The target is an acyl-CoA thioester hydrolase from Camelimonas.

Target sequence: MTRIRDIPGRMALDAYPFSIVIRATYGDLDANHHINNVALVRFVEETTASLNMRVFGEDAIVRPSGGVQLLTAAVSIDFVAQGFYPGDITAAAGIAHLGRTSFVYASALFQPGRCVAVAHSTLVYARDGAGVAVPDDVRHAMQAFLLKS

Starting binder: MDFTLEIILVFLDNFKPLQSFPDVSIYVEIEPDDDDDDDDYIVRIYVSYFNEDGELVEDTLEIKFSFYN

All structures and binding outcomes described here are computational predictions, and none comes from an assay.

The first mutant of the binder is P22W/I26W. Its loop residue P22 rests on the target's A81 and Q82, while the strand residue I26 pairs its backbone with the target's I77 and packs on F79. Versus the baseline, here the starting design, this mutant is predicted to be the weaker binder. It yields no reliable bound structure. The bulky indoles may crowd the interface, but neither can be singled out.

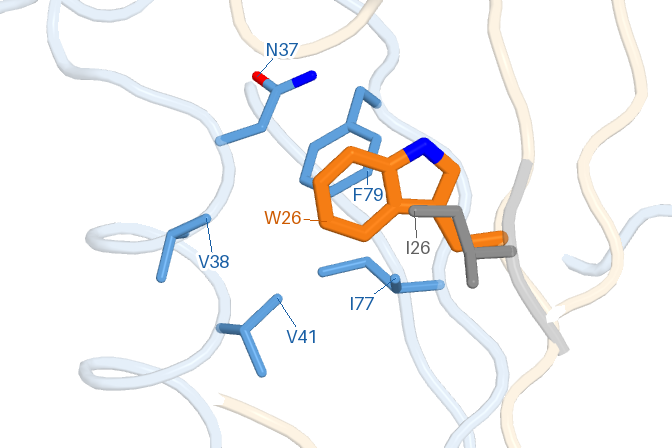
I26W near the target's N37, V38, V41, I77 and F79, with the old side chain gray, the new one orange and target residues blue. Here and below, any dashes link polar atoms that lie close in one sampled model; only those that persist from model to model count as bonds in the text.

L9A shortens a leucine in the binder's first helix that lies against the target's V38 and V41. The predicted result is a neutral change. Alanine only grazes the two valines, which suggests that leucine's packing here contributes little.

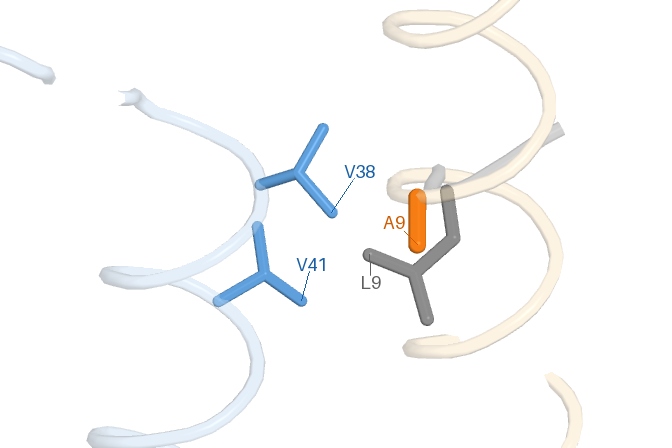
L9A beside the target's V38 and V41.

L9I replaces the same leucine, on the same valines, with its isomer. This mutant is expected to surpass the baseline in binding, and it becomes the new baseline. I9 touches the target's V38, V41 and R42. Branching closer to the backbone may give it a better fit against this target helix.

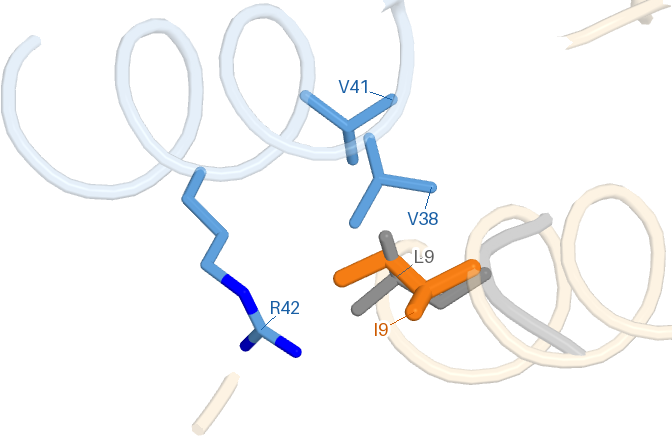
L9I with the target's V38, V41 and R42.

I9L/I26F restores that leucine and puts an aromatic ring in place of I26, which contacts the target's I77 and F79. If tested, it should come out behind the baseline. F26 keeps those contacts and adds a backbone hydrogen bond to the target's S76, while the binder's Y27 loses touch with the target's V75. Undoing L9I could account for the decline, leaving the ring's effect uncertain. L9 also reaches the target's R42 here, so that contact alone is unlikely to explain isoleucine's advantage.

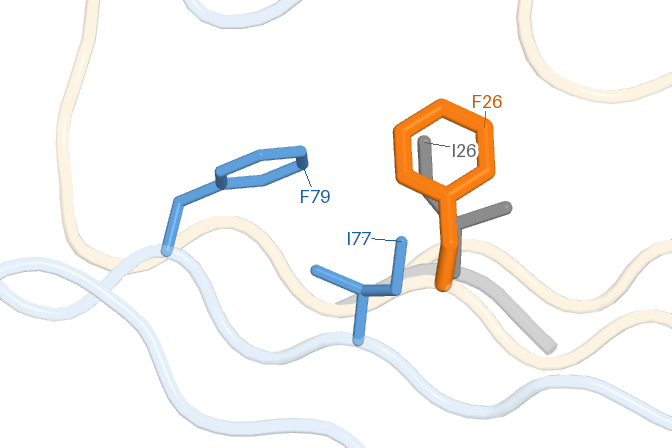
I26F beside the target's I77 and F79.

F21D alters a binder loop residue whose backbone hydrogen-bonds to the target's N37. Versus the baseline, it is predicted to be a far weaker binder. No dependable complex emerges. Since F21 contacts the target through its backbone, the ring may serve to organize the binder's own loop, something a small, charged aspartate would do poorly.

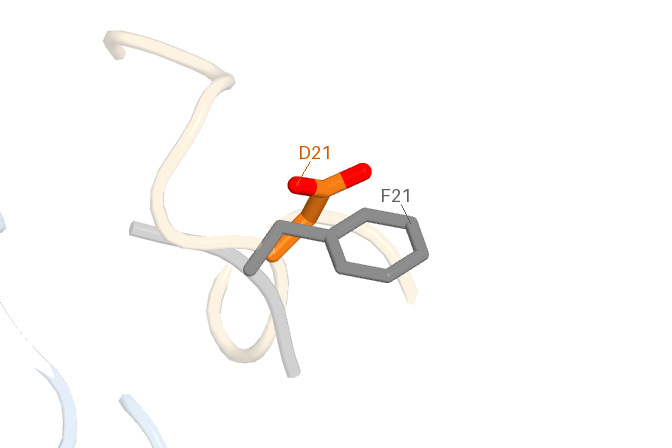
F21D laid onto the baseline's pose, with no target residue close enough to be drawn.

T4L changes a threonine in the binder's first helix that hydrogen-bonds to the backbone of the target's T72 and packs on T72, A74 and V75. The prediction is an improvement, and T4L joins the baseline. Leucine gives up the hydrogen bond but covers the target's whole stretch from T72 to V75. The binder's I30 gains packing on A73, although its I8 and Y27 lose contact with the target's I77 and V75, respectively. Covering this largely nonpolar patch is probably worth more than the polar bond.

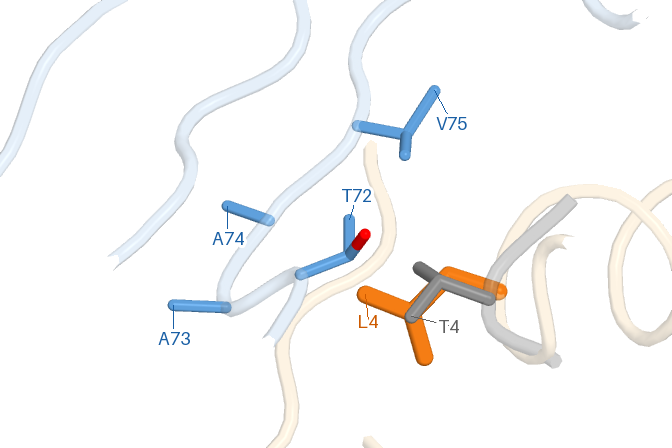
T4L over the target's T72, A73, A74 and V75.

P22S replaces the binder proline that lies on the target's A81 and Q82. The mutant is expected to equal the baseline in binding. Serine touches only A81, while the binder's S20 gains packing on the target's D30 and its D23 forms a salt bridge with the target's R3. These shifts may offset each other, or may simply matter little.

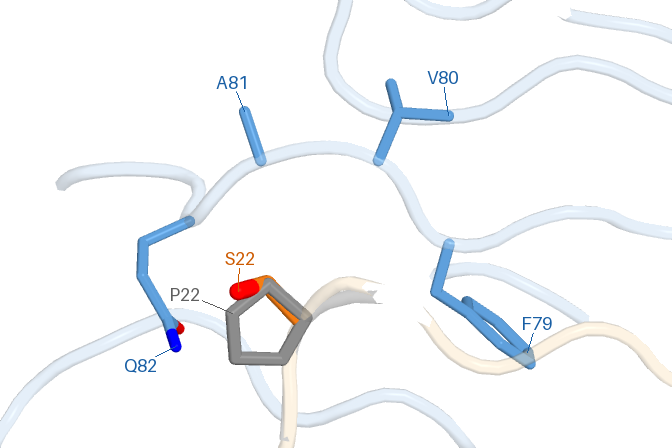
P22S near the target's F79, V80, A81 and Q82.

E29P mutates a binder strand residue that only brushes the target's A73 and A74. If tested, it should fall far behind the baseline. Proline makes equally little contact, and the binder's Y27 loses its packing on A74. The likely cause lies in the backbone. Proline has no amide hydrogen and fits strands poorly, and here it sits between the binder's V28 and I30, both of which pair with the target's strand.

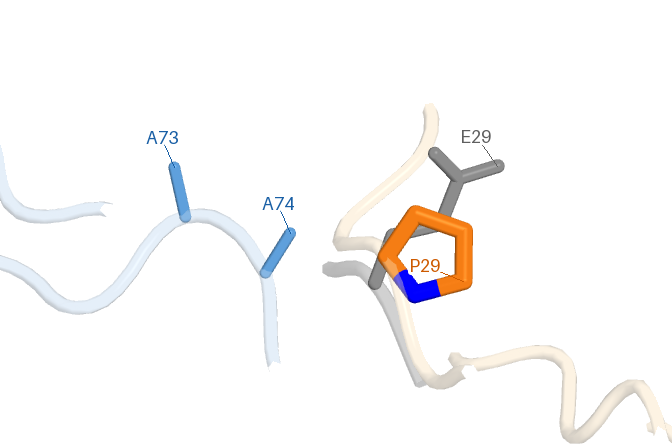
E29P beside the target's A73 and A74.

L5F/I9E changes neighbors on the binder's first helix: L5 packs on the target's V41, E45 and V75, and I9 on V38, V41 and R42. Versus the baseline, the mutant is predicted to bind about equally well. F5 trades V41 for V44. E9 keeps the packing and forms a salt bridge with the target's R42, but also approaches its negatively charged E45. Attraction and repulsion may cancel, though the two mutations cannot be judged separately.

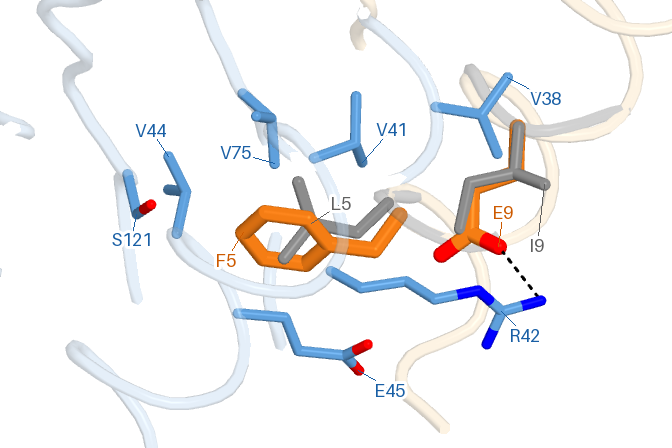
L5F/I9E among the target's V38, V41, R42, V44, E45 and V75.

I8S puts a small polar residue in place of a binder isoleucine that rests on the target's V75. The predicted result is a large setback. The mutant has no convincing bound pose. I8 probably belongs to a hydrophobic cluster that seats the helix on the target's strand, and serine would leave a gap in it.

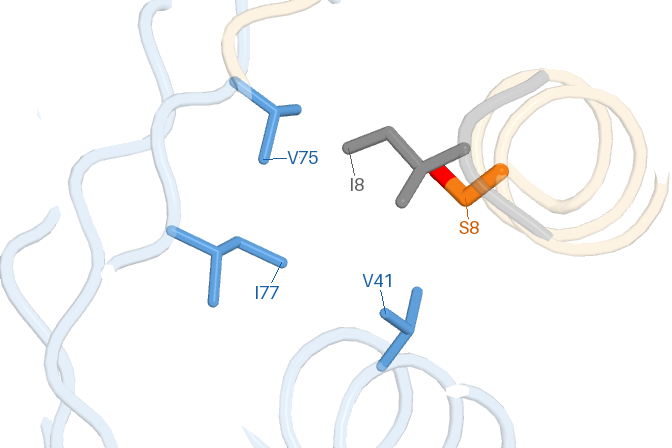
I8S near the target's V41, V75 and I77.

V28L enlarges a binder strand residue that pairs, backbone to backbone, with the target's V75. The mutant is expected to fall short of the baseline in binding. The pairing survives, so the contacts do not explain the loss. Valine's greater preference for strands is one possible reason.

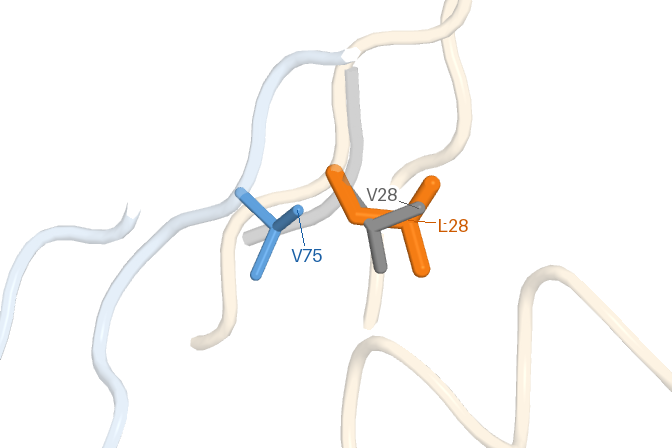
V28L beside the target's V75.

E29F returns to the binder glutamate that skims the target's A73 and A74. If tested, it should come out level with the baseline. The ring packs on A74, and the binder's Y27 picks up the target's M1, without evident benefit. Tolerance of so different a side chain supports the idea that proline's problem is its backbone.

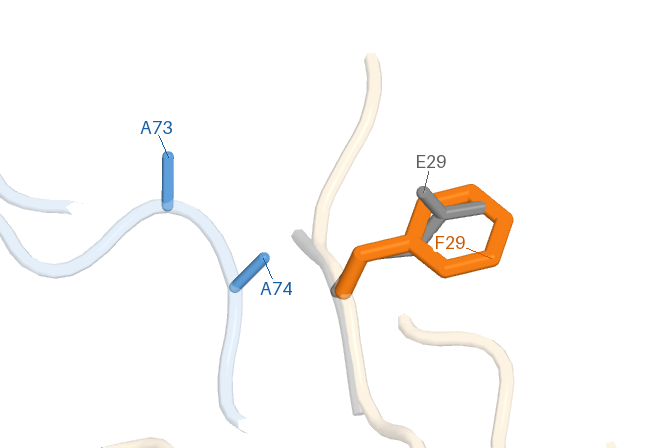
E29F beside the target's A73 and A74.

L4D places a carboxylate where the binder's leucine covers the target's T72 through V75. Versus the baseline, it is predicted to bind far more weakly. Aspartate makes only glancing contact with T72 and V75. The binder's D2 loses its backbone hydrogen bond to the target's E45 and its packing on T72, and the binder's I30 shifts its packing from A73 to T72. The order of leucine, then threonine, then aspartate suggests a site that rewards nonpolar surface and penalizes a charge shielded from water.

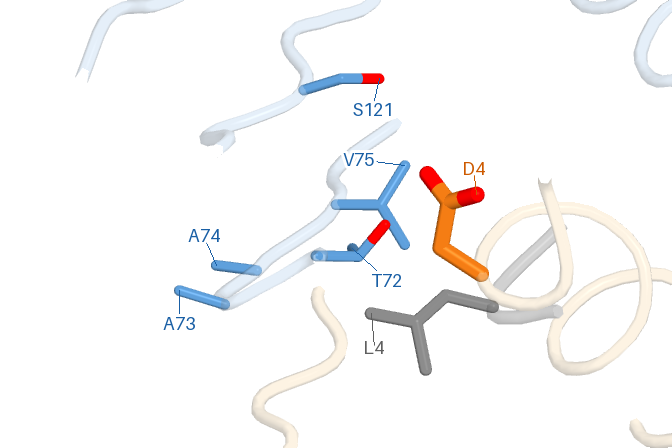
L4D with the target's T72, A73, A74, V75 and S121.

D13R/Q19N alters both binder helices. D13 hardly reaches the target's V38, while Q19 packs on it and hydrogen-bonds through its backbone to N37. The prediction is an improvement, and both mutations enter the baseline. R13 packs on V38 despite lying near the target's positive R42. N19 retains the backbone pairing, packs on the target's N36 and V38, and hydrogen-bonds to the backbone of N37 and V38. The binder's S20 and Y27 also gain packing on the target's D30 and M1, respectively. The shorter amide may be well placed to cap the target's helix, but the gain can be credited only to the pair.

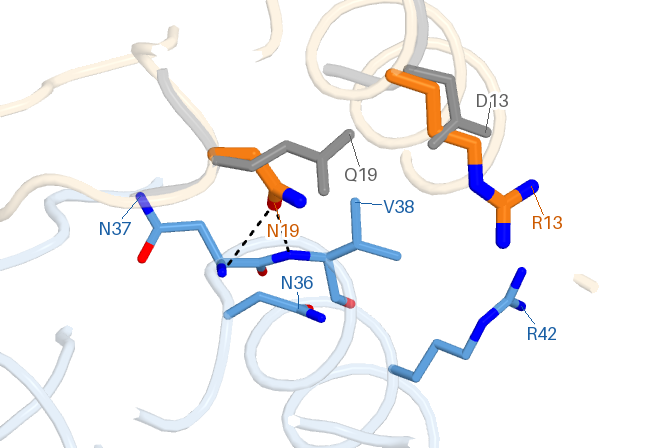
D13R/Q19N around the target's N36, N37, V38 and R42.

P22S is now made on this baseline, where the proline still contacts the target's A81 and Q82. The mutant is expected to match the baseline in binding. Serine again keeps only A81, so the contact with Q82 appears dispensable.

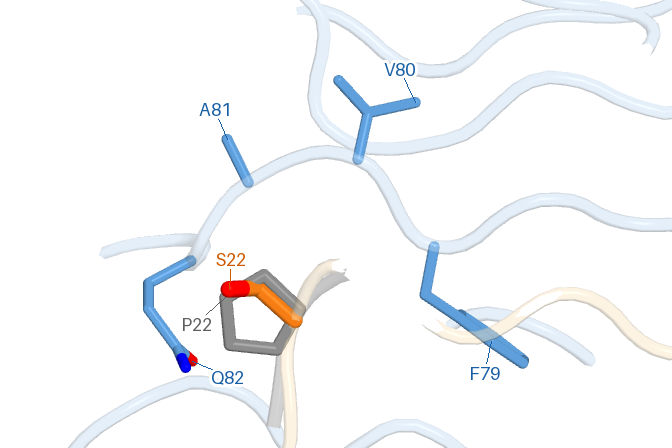
P22S alongside the target's F79, V80, A81 and Q82.

I26V trims the binder residue that pairs with the target's I77 and packs on F79. If tested, it should come out even with the baseline. Valine loses the F79 contact but keeps the pairing, which suggests that supporting the strand is this position's main role.

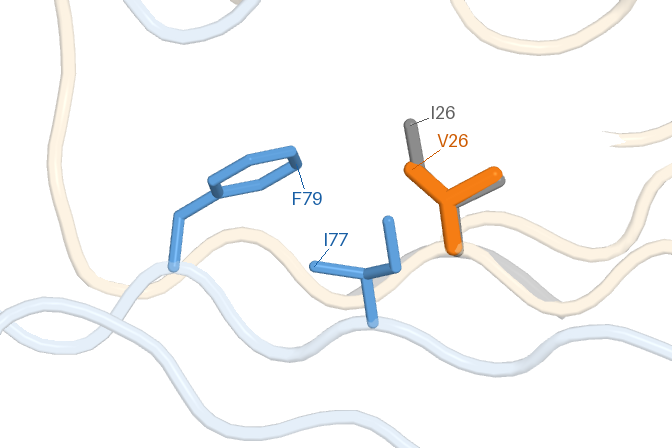
I26V beside the target's I77 and F79.

Y27S removes a binder ring that lies across the target's M1, A74 and S76. Versus the baseline, it is predicted to be an equally good binder. Serine contacts only S76, and hydrogen-bonds to it. The new bond may make up for the lost packing, or the ring may have offered little.

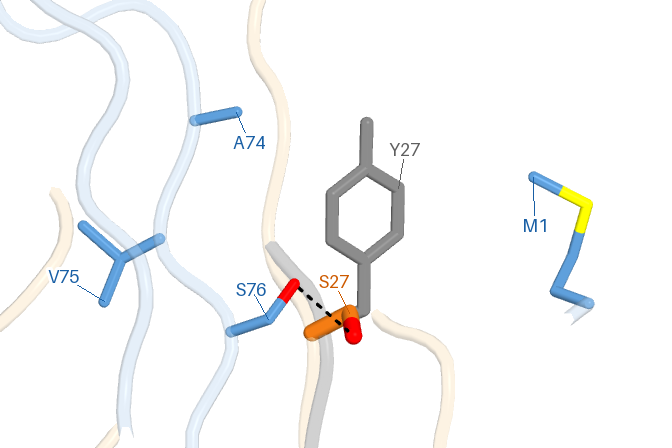
Y27S near the target's M1, A74, V75 and S76.

L5Q introduces an amide where the binder's leucine meets the target's V41, E45 and V75. The predicted result is again a neutral change. Glutamine packs on the same residues. Its methylenes can plausibly stand in for leucine at a site bordered by both valines and a charged side chain.

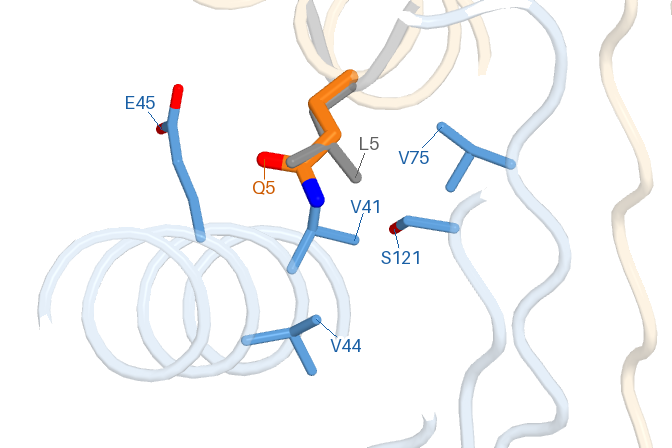
L5Q among the target's V41, V44, E45, V75 and S121.

F21D/P22S changes adjacent binder loop residues, with F21 bonded through its backbone to the target's N37 and P22 resting on A81 and Q82. The mutant is expected to bind less well than the baseline. D21 keeps the backbone bond but lies near the target's like-charged D30, and S22 touches only A81. The binder's L18 and N19 lose backbone hydrogen bonds to the target's N37, and N19 also loses N36. Because P22S alone is neutral, F21D is the likely cause, perhaps through both repulsion and a disturbed loop.

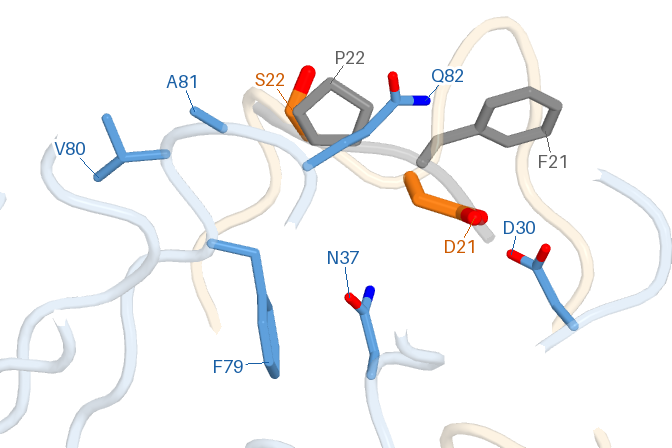
F21D/P22S near the target's D30, N37, F79, A81 and Q82.

The best design is therefore T4L/L9I/D13R/Q19N. It has a confidently modelled interface and is predicted to bind far better than the starting design.

Final binder: MDFLLEIIIVFLRNFKPLNSFPDVSIYVEIEPDDDDDDDDYIVRIYVSYFNEDGELVEDTLEIKFSFYN

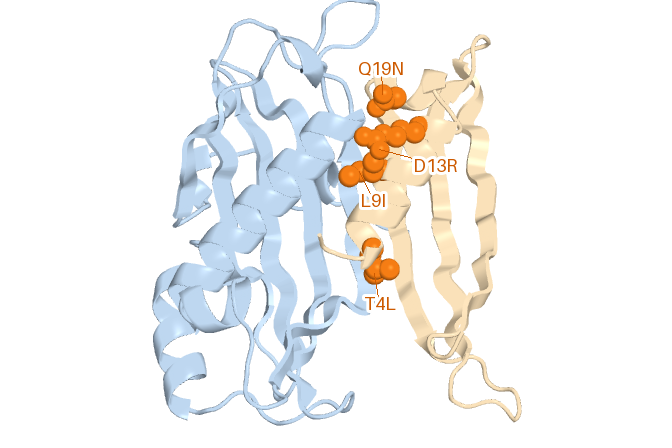
The final complex, with the target pale blue, the binder pale orange and the side chains changed by T4L/L9I/D13R/Q19N as orange spheres.

For this target, the predictions favor a binder that extends the target's sheet and lays a hydrophobic helix face beside it. Binder residues D23, V24, I26, V28 and I30 pair their backbones with the target's strand from F79 to A73. Along this edge, the favored choices are valine at 28 and isoleucine or valine at 26. On the helix, they are leucine at 4 over the target's T72 to V75, isoleucine at 8 against V75 and I77, and isoleucine at 9 against V38 and V41. Around the target's N36 to V38, the predictions favor R13 and N19 together, with F21 retained.

Binder positions 5, 22 and 27 accept polar replacements, and 29 accepts a large ring, with no predicted gain. The changes to avoid are aspartate at 4 or 21, serine at 8, leucine at 28 and proline at 29. Aromatic residues at 26 are also suspect, although they appear only alongside other mutations.